Client: The target is a tail fiber protein from Drexlerviridae: MRKLTRDEERFKSCLKKSKSKTIHLSTNGSQLFWYFKDVDQTGWHPETITDLIRDDLIQIRLMVGGGAGVAYYQGITWSK

The starting antibody Fv, numbered sequentially along its heavy (H:) and light (L:) chains, is: VH: EVQLQQSGAELVRPGALVKLSCKASGFTLTNYFVHWVKQRPEQGLELIGWINPKYGLIIYDPKFQDKASITADTSSNTAYLQLSSLTSEDTAVYYCARTGDTLLRYWGQGTTLTVSS VL: DIKMTQSPSSMSASLGESVTITCKASRDIGISLSWYQQKPWKSPKTLIYYTTELADGVPSRFSGSGSGQDYSLTISSLESDDTATYYCLQDLSELDTFGSGTKLELK

Predicted complex (target, then binder):
């Protein structure tokens, strides 16, 4: 089990707080961020989420993509 | 105590521009999503959009994308809603609202905008 | 965009009765549904969040239910103070959407 980065630890903590277990991808015009709508102070670069998935640290039940910033991942769980 | 204090009533002419404010106290504005909601007389609530100031994320309902501009100023702990090219359809009460442990838990008192010739 | 269809648009009921207001979402929104009460000339007030959770200070005669696309607010033992307009709100998508509202009047 690898050591988590600071951003990965923050994601794990926010995931515990979230009841929707859903993150959204959006842009500020320059950068893309994943965020929880139901947890304050959230925002992660795409690489953080990609790395968590690649290393099997999180599982996602449903991945939905769409036009105009309607991309979200639902049913996120932290692996044991 | 968490409070959102909105600016006072505005009476303006068609075609003008107005900037409404929502000053936060008891919390740091940049840490939260702030929503702007429109309510025309005798009508329902409509989301205009929201801002997450920390990451610069702003979302508008398409109906307001050419009408509204949402900003925030961290130094004054204040969110703003600017409305342009005003018409009688813009006559409404405008609310700001903050998330909490639930969506839209804290509401401002509302600002009445009247657009009259 | 997720559309919310709220019904009825208005209703009258007597003190002590029970009423149910419904919202239908255009797609599955899971737990991400809240209810607001607005009295004349006042800011909206949160009643229920996460479909079923009562906000602080809200009487237990208010209850929420639903899942998937179909959601309900039930107000039992109606009191005159319940005269208000009620709104649902979904917050699953980036763009939150309100229902059109239900005006409740006590006879």
């Amino acid at each position: 089990m690898r050591k988590l980065t600071r951003d990965e630890e923050r994601f794990k903590s926010c995931l515990k707080k979230s009841k929707s277990k859903t993150i959204h991808l959006s842009t500020n015009g320059s950068q893309l961020f994943w965020y929880f709508k139901d947890v304050d102070q959230t925002g992660w670069h795409p690489e953080t989420i990609t790395d968590l998935i690649r290393d099997d640290l999180i599982q996602i039940r449903l991945m939905v993509g769409g036009g105009a910033g309607v991309a979200y991942y639902q049913g996120i769980t932290w692996s044991k | 105590e968490v409070q959102l204090q909105q600016s006072g009533a505005e009476l303006v002419r068609p075609g003008a521009l107005v900037k409404l404010s929502c000053k936060a106290s008891g919390f740091t504005l940049t840490n939260y999503f702030v929503h702007w909601v429109k309510q025309r007389p005798e009508q329902g609530l409509e989301l205009i959009g929201w801002i997450n100031p920390k990451y610069g994320l702003i979302i508008y309902d398409p109906k307001f994308q050419d009408k509204a501009s949402i900003t925030a100023d961290t130094s004054s702990n204040t969110a703003y809603l600017q409305l342009s090219s005003l018409t009688s359809e813009d006559t409404a009460v405008y609310y700001c609202a903050r998330t909490g442990d639930t969506l839209l838990r804290y509401w401002g008192q509302g600002t009445t905008l009247t657009v009259s010739s | 965009d997720i559309k919310m269809t709220q019904s009825p648009s208005s209703m009258s009921a007597s003190l002590g009765e029970s009423v149910t207001i419904t919202c239908k979402a255009s797609r599955d929104i899971g737990i991400s549904l809240s209810w607001y009460q607005q009295k004349p000339w006042k800011s909206p007030k949160t009643l229920i969040y996460y479909t079923t959770e009562l906000a602080d200070g809200v009487p237990s005669r208010f209850s929420g239910s639903g899942s998937g696309q179909d959601y309900s607010l039930t107000i039992s033992s109606l009191e005159s103070d319940d005269t208000a307009t009620y709104y649902c709100l979904q917050d699953l998508s980036e763009l939150d959407t309100f229902g059109s509202g239900t005006k409740l009047e006590l006879k």

Consultant: All structures and binding changes discussed here are computed predictions, not laboratory measurements.

Client: The first round is H:Phe33Leu in CDR-H1, where the ring rests against target Tyr35. What happens?

Consultant: Predicted affinity falls sharply, and the antibody has no reliable placement on the target. Leucine may be too short to replace the ring.

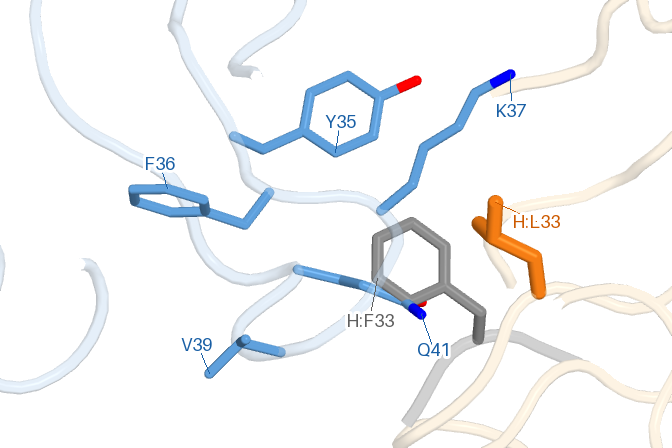
H:Phe33Leu near target Tyr35 and Lys37, with the old side chain gray, the new one orange and target residues blue. Each close-up shows one of several predicted models, with close polar atoms joined by dashes; the discussion ignores those that don't recur across predictions.

Client: What about H:Asn52Pro in CDR-H2? The asparagine only grazes target Thr42.

Consultant: It ranks far worse, with no dependable binding geometry. Proline restricts the backbone and lacks an amide hydrogen, so it may distort the loop.

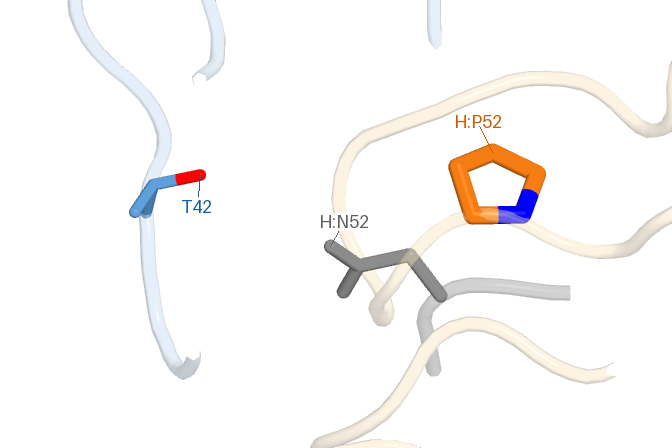
H:Asn52Pro beside target Thr42.

Client: Next, H:Asn31Leu with H:Leu57Gln. H:Asn31 touches target Gln41 and shares a backbone hydrogen bond with it; H:Leu57 lies against target Ser26, Thr27, Asn28, Phe33 and Tyr35.

Consultant: The pair is predicted to be strongly deleterious, leaving the complex uncertain. Polar glutamine may suit that partly aromatic patch poorly, but either mutation could be responsible.

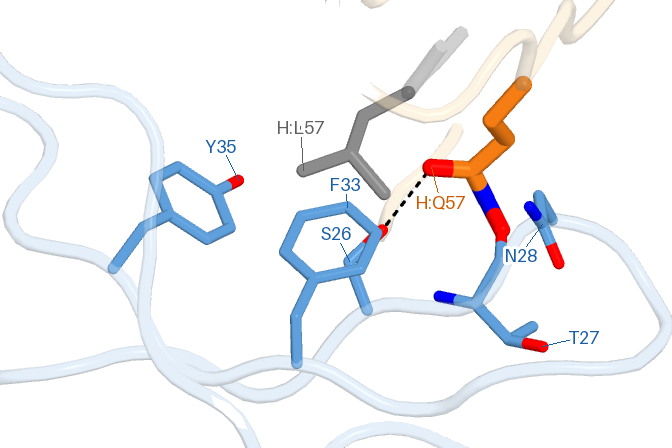
H:Leu57Gln among target Ser26, Thr27, Asn28, Phe33 and Tyr35.

Client: And H:Tyr32Leu with H:Lys54Ile? The tyrosine leans on target Asp40, and the lysine brushes target Gln41.

Consultant: This is expected to be a much weaker binder, with no trustworthy contacts. Both mutations put purely hydrophobic groups beside polar target residues, a possible mismatch.

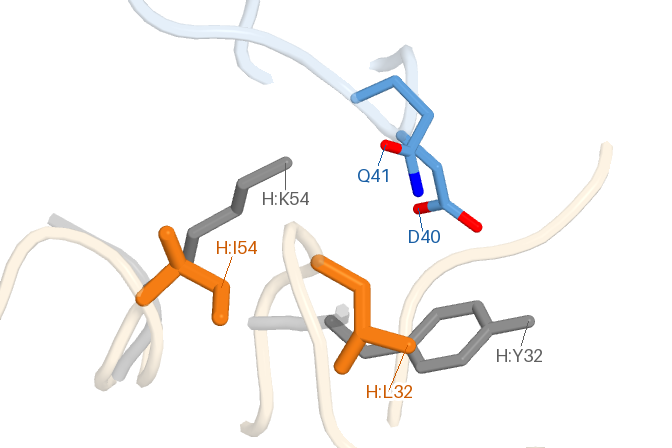
H:Tyr32Leu and H:Lys54Ile near target Asp40 and Gln41.

Client: In CDR-L3, L:Leu92Gly alters a residue whose backbone hydrogen-bonds to target His24.

Consultant: The predicted effect is strongly negative, and the docking becomes unreliable. Glycine could still make that bond, so lost bulk or a looser loop is the likelier cause.

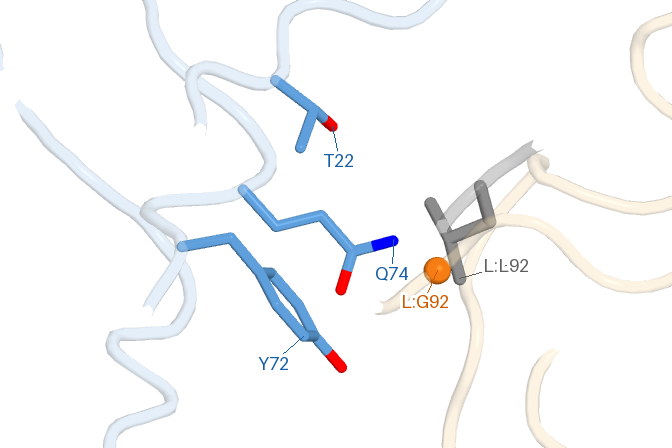
L:Leu92Gly near target Thr22, Tyr72 and Gln74.

Client: How about H:Phe33Tyr with L:Tyr50Val? H:Phe33 meets target Tyr35, while L:Tyr50, in CDR-L2, touches target Lys19 and Asp38 and hydrogen-bonds to the latter.

Consultant: Together they rank much worse, without a convincing complex. Valine cannot supply that hydrogen bond, and the added hydroxyl at H:33 may fit badly; their effects can't be separated.

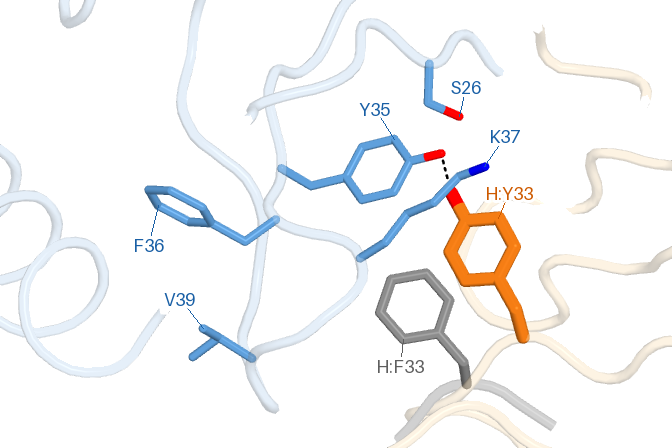
H:Phe33Tyr near target Tyr35 and Lys37.

Client: H:Ile59Tyr replaces a CDR-H2 residue in faint contact with target Ser26.

Consultant: Predicted affinity drops steeply, and no clear arrangement emerges. The larger ring might crowd the interface, though the contacts don't establish that.

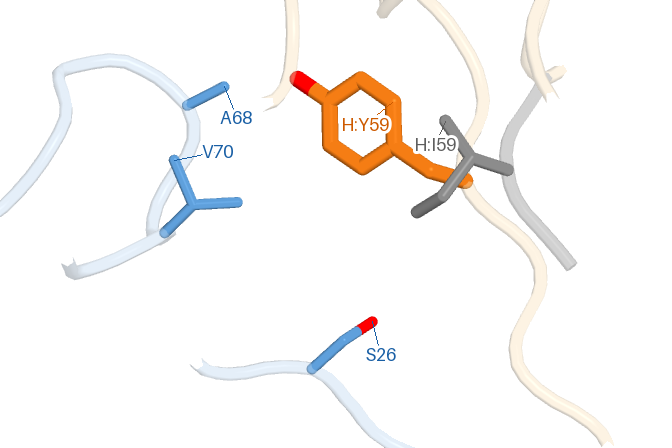
H:Ile59Tyr near target Ser26, Ala68 and Val70.

Client: What of L:Glu53Ile, whose glutamate just reaches target Lys19?

Consultant: It is predicted to be highly deleterious, with the antibody's position in doubt. Opposite charges can attract without close contact, and isoleucine would forfeit that.

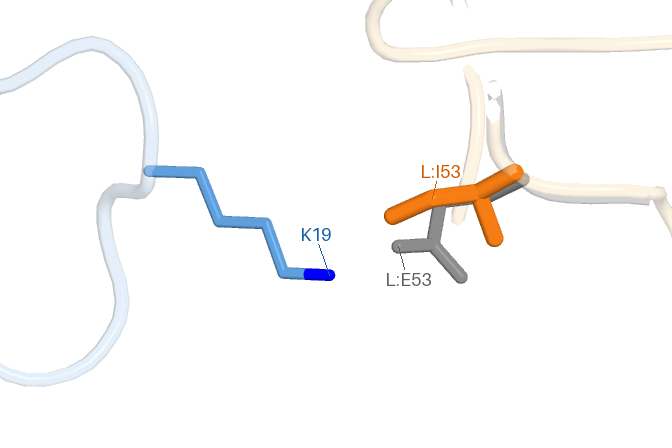
L:Glu53Ile beside target Lys19, with the variant laid onto the parent's pose.

Client: H:Asn52Lys returns to the asparagine grazing target Thr42. How does it fare?

Consultant: It is expected to be a much stronger binder and becomes the parent. The lysine hydrogen-bonds to the backbone of target Asp40, suggesting that reach and a hydrogen donor help here. H:Phe33 also gains contact with target Thr42, L:Ile31 meets target Ser20, and L:Arg27 bonds to target Val64's backbone. Contacts of H:Asn31 with target Gln41 and H:Tyr55 with target Thr42 fade.

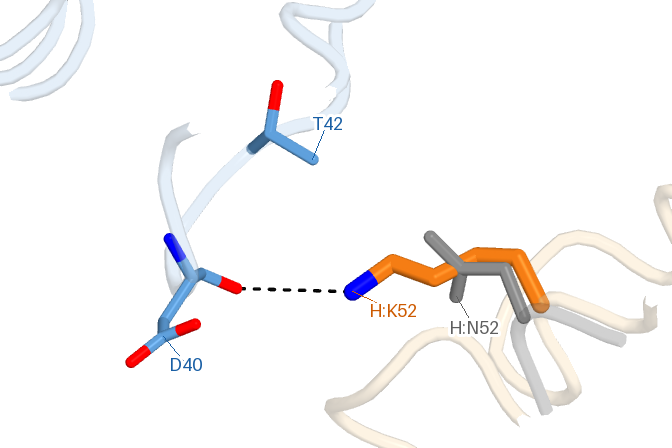
H:Asn52Lys with target Asp40 and Thr42.

Client: Now H:Asp101Gly with H:Thr102Ser in CDR-H3. H:Asp101 makes a backbone hydrogen bond with target Asp40, placing two negative charges close together. H:Thr102 skims target Asp38.

Consultant: Predicted affinity rises, so both mutations join H:Lys52 in the parent. Glycine keeps the backbone bond without the like charge, and serine settles against target Asp38. H:Lys52 now rests on target Thr42, and L:Tyr50 bonds to target Lys19's backbone. Less repulsion and a closer fit are plausible reasons, but neither mutation can take sole credit.

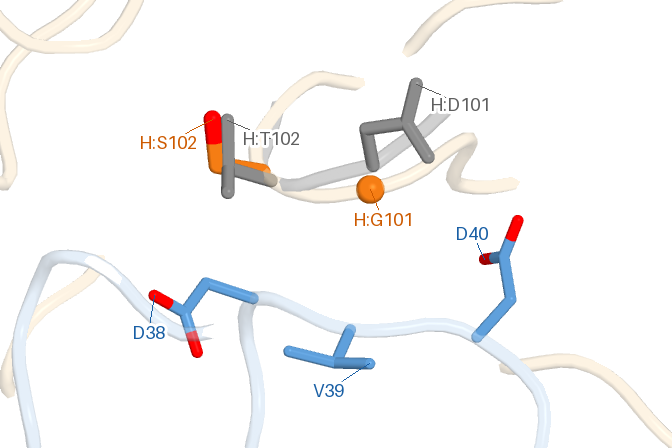
H:Asp101Gly and H:Thr102Ser along target Asp38, Val39 and Asp40.

Client: Take H:Phe33Asn with H:Tyr55Leu. H:Phe33 now touches target Tyr35, Lys37 and Thr42. H:Tyr55 lies on target Phe33 and Gly43, hydrogen-bonding to the Gly43 backbone and, through its own backbone, to target Asn28.

Consultant: This ranks worse than the parent. Asparagine retains only a glancing contact with target Lys37, while leucine loses the Gly43 bond but keeps the other contacts. Gains elsewhere, including a bond from H:Thr99 to target Asp40, apparently don't compensate.

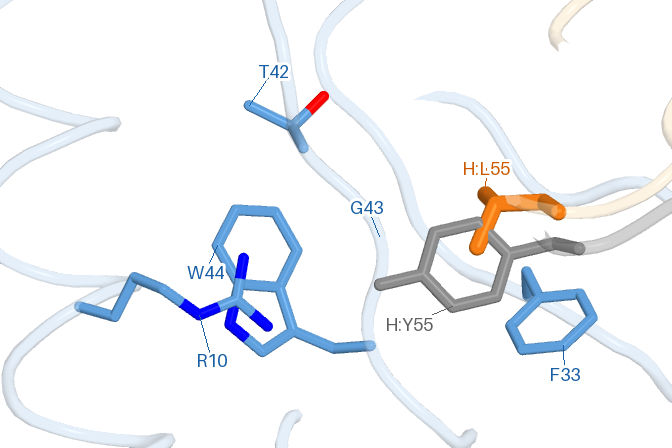
H:Tyr55Leu near target Phe33, Thr42 and Gly43.

Client: What does H:Gly101Gln do to the residue whose backbone bonds to target Asp40?

Consultant: The predicted effect is negative. That bond disappears, as does the one from L:Tyr50 to target Lys19, and glutamine hardly reaches target Asp38 and Asp40. Since glutamine is uncharged, glycine's small size or flexibility probably matters too.

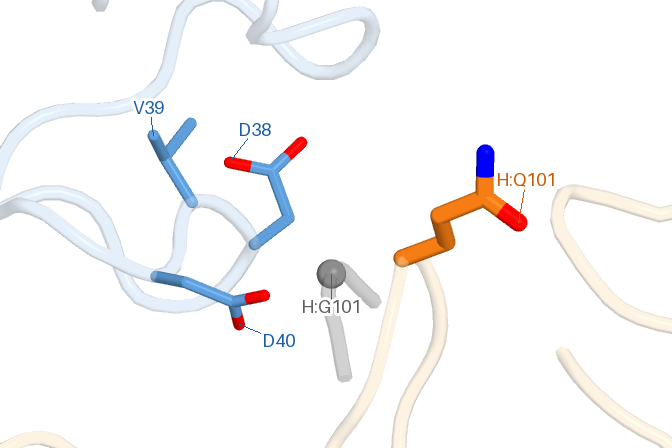
H:Gly101Gln beside target Asp38, Val39 and Asp40.

Client: And H:Phe33Met, replacing the ring against target Tyr35, Lys37 and Thr42?

Consultant: It is predicted to be neutral, so the parent stays. Methionine keeps only the Lys37 contact, while H:Asn31 and H:Tyr32 gain contacts with target Gln41. A ring seems dispensable in this parent. Methionine's length may serve better than leucine's branched shape, although leucine is judged in the starting design.

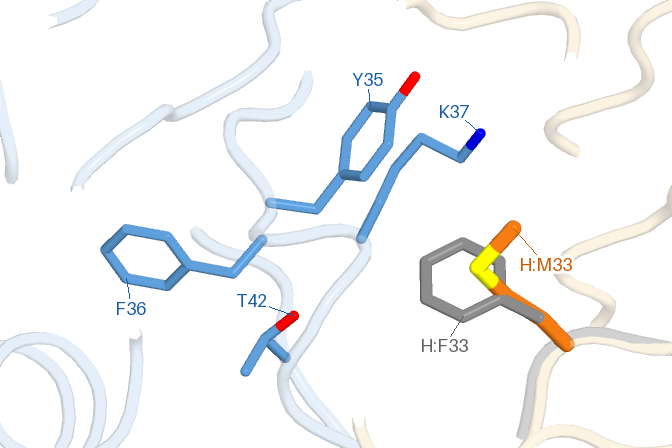
H:Phe33Met near target Tyr35, Lys37 and Thr42.

Client: Consider H:Tyr55Leu with L:Ser32Asp. The tyrosine engages target Asn28, Phe33 and Gly43; the CDR-L1 serine brushes target Ser20.

Consultant: Expect a weaker binder. Aspartate gains a hydrogen bond to target Ser20, but leucine again loses the one to target Gly43, and H:Leu57 again leaves target Phe33. That pattern suggests the tyrosine matters, though neither round isolates it.

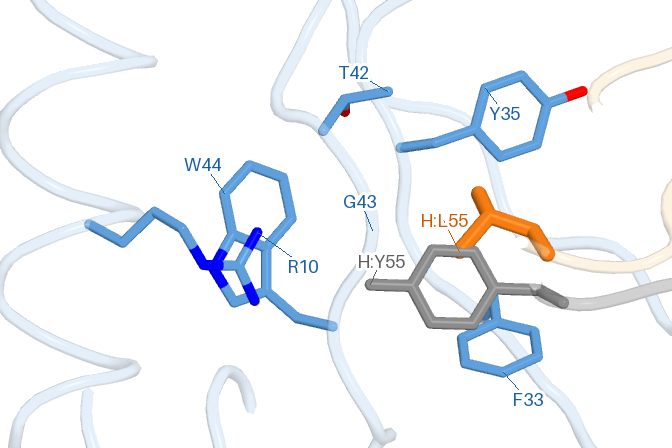
H:Tyr55Leu near target Phe33, Tyr35 and Gly43.

Client: How does H:Lys52His compare? In the parent, the lysine touches target Thr42, and its hydrogen bond now goes to that residue's backbone.

Consultant: Predicted affinity is essentially unchanged, and lysine stays. Histidine makes little contact with target Thr42, but H:Tyr55 picks up a bond to that backbone. So neither lysine's own bond nor a full positive charge appears essential; a polar side chain larger than asparagine may suffice.

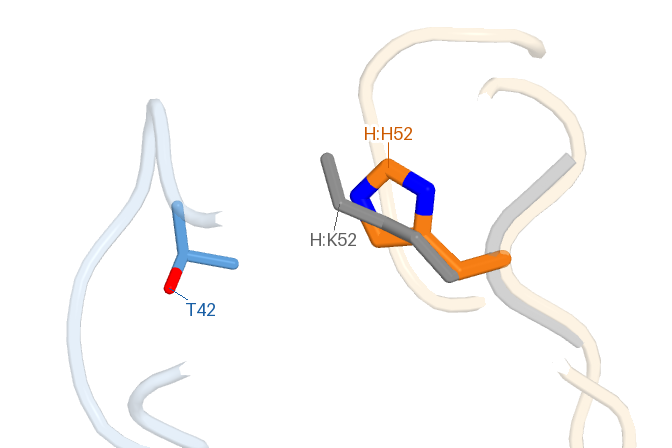
H:Lys52His beside target Thr42.

Client: Next is H:Phe33Asn with L:Ser93Thr. The ring contacts target Tyr35, Lys37 and Thr42; the serine touches target Tyr72 and makes a backbone bond with target Lys37.

Consultant: The combination is predicted to be deleterious. Threonine preserves both of serine's interactions, whereas asparagine holds no lasting target contact. H:Leu57 also slips off target Thr27 and Asn28. Lost hydrophobic bulk at H:33 is the likelier cause, though threonine may contribute.

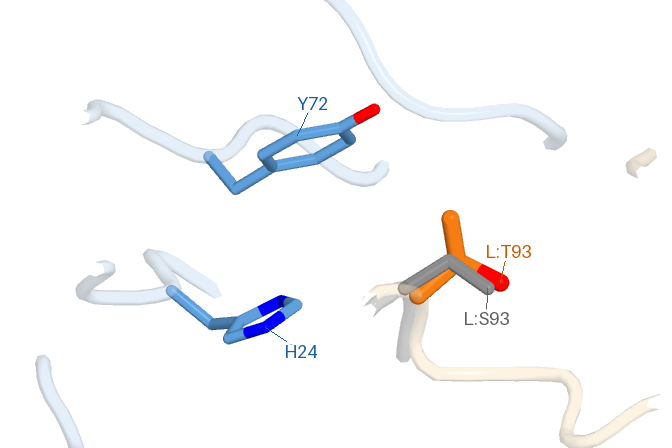
L:Ser93Thr near target His24 and Tyr72.

Client: L:Glu94Lys reverses a charge in CDR-L3. In this parent, the glutamate's backbone hydrogen-bonds to target Lys37.

Consultant: It ranks about level, so it isn't carried forward. Lysine keeps that bond, touches target His24, and hydrogen-bonds to target Ser26 and the backbones of target Leu25 and Gly69. Those gains may be offset by H:Lys52 leaving target Thr42 and L:Ser93 leaving target Tyr72. The position seems to accept either charge.

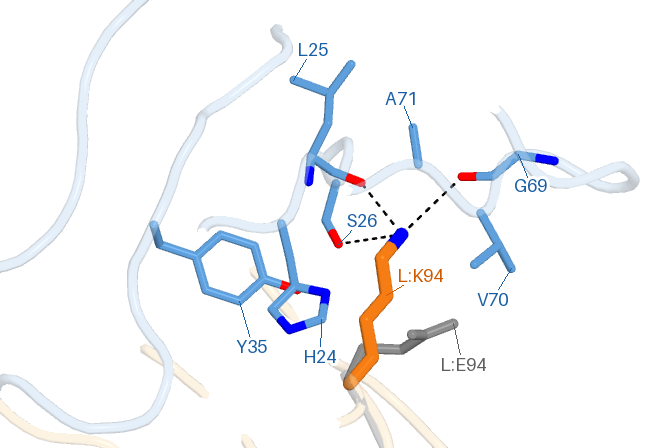
L:Glu94Lys near target His24, Leu25, Ser26 and Gly69.

Client: What about H:Ser102Arg, where serine sits against target Asp38?

Consultant: Predicted affinity falls substantially. Despite its opposite charge, arginine scarcely touches the aspartate and forms no salt bridge. L:Tyr50 loses its bond to target Lys19, and contacts with target Thr42 and Tyr72 are lost too. Arginine is probably too bulky here.

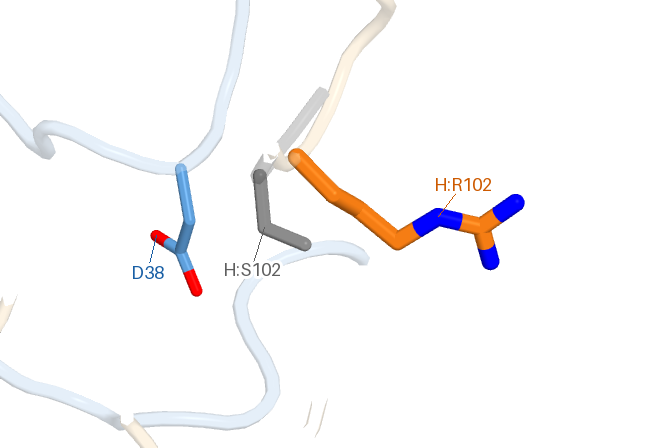
H:Ser102Arg beside target Asp38.

Client: Which design is best overall?

Consultant: The one carrying H:Asn52Lys, H:Asp101Gly and H:Thr102Ser. It has a confidently modelled interface and is expected to be a much stronger binder than the start: VH: EVQLQQSGAELVRPGALVKLSCKASGFTLTNYFVHWVKQRPEQGLELIGWIKPKYGLIIYDPKFQDKASITADTSSNTAYLQLSSLTSEDTAVYYCARTGGSLLRYWGQGTTLTVSS VL: DIKMTQSPSSMSASLGESVTITCKASRDIGISLSWYQQKPWKSPKTLIYYTTELADGVPSRFSGSGSGQDYSLTISSLESDDTATYYCLQDLSELDTFGSGTKLELK

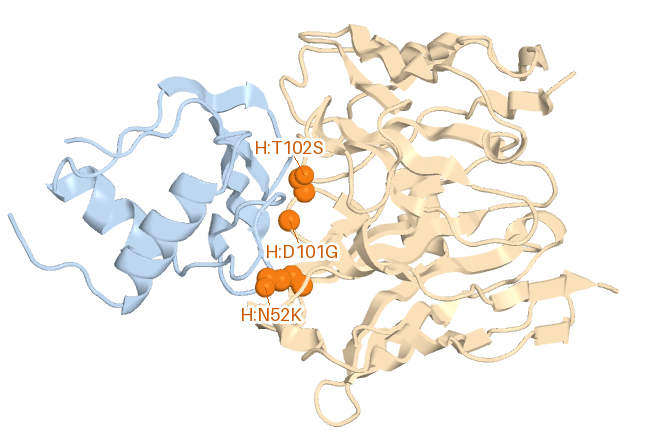
The whole final complex, with the target pale blue, the binder pale orange and side chains that differ from the start as orange spheres.

Client: So what does this target want from a binder?

Consultant: Along the target loop from Lys37 to Gly43, the predictions favor lysine or histidine at H:52 and small residues in CDR-H3: glycine at H:101 and serine at H:102. Around target Phe33 and Tyr35, they favor keeping H:Trp50, H:Tyr55 and H:Leu57, with phenylalanine or methionine at H:33, although the evidence for H:55 and H:57 comes from paired mutations and H:50 is untested.

On the light chain, they favor retaining L:Leu92 against target Thr22 and Tyr72, L:Tyr50 by target Asp38, and the salt bridges from L:Glu53 to target Lys19 and from the untested L:Asp96 to target Lys37. L:94 accepts glutamate or lysine.

They disfavor proline at H:52, tyrosine at H:59, leucine and probably asparagine at H:33, and long side chains at H:101 or H:102. Opposite charges and extra hydrogen bonds don't guarantee higher predicted affinity; the side chain also has to fit.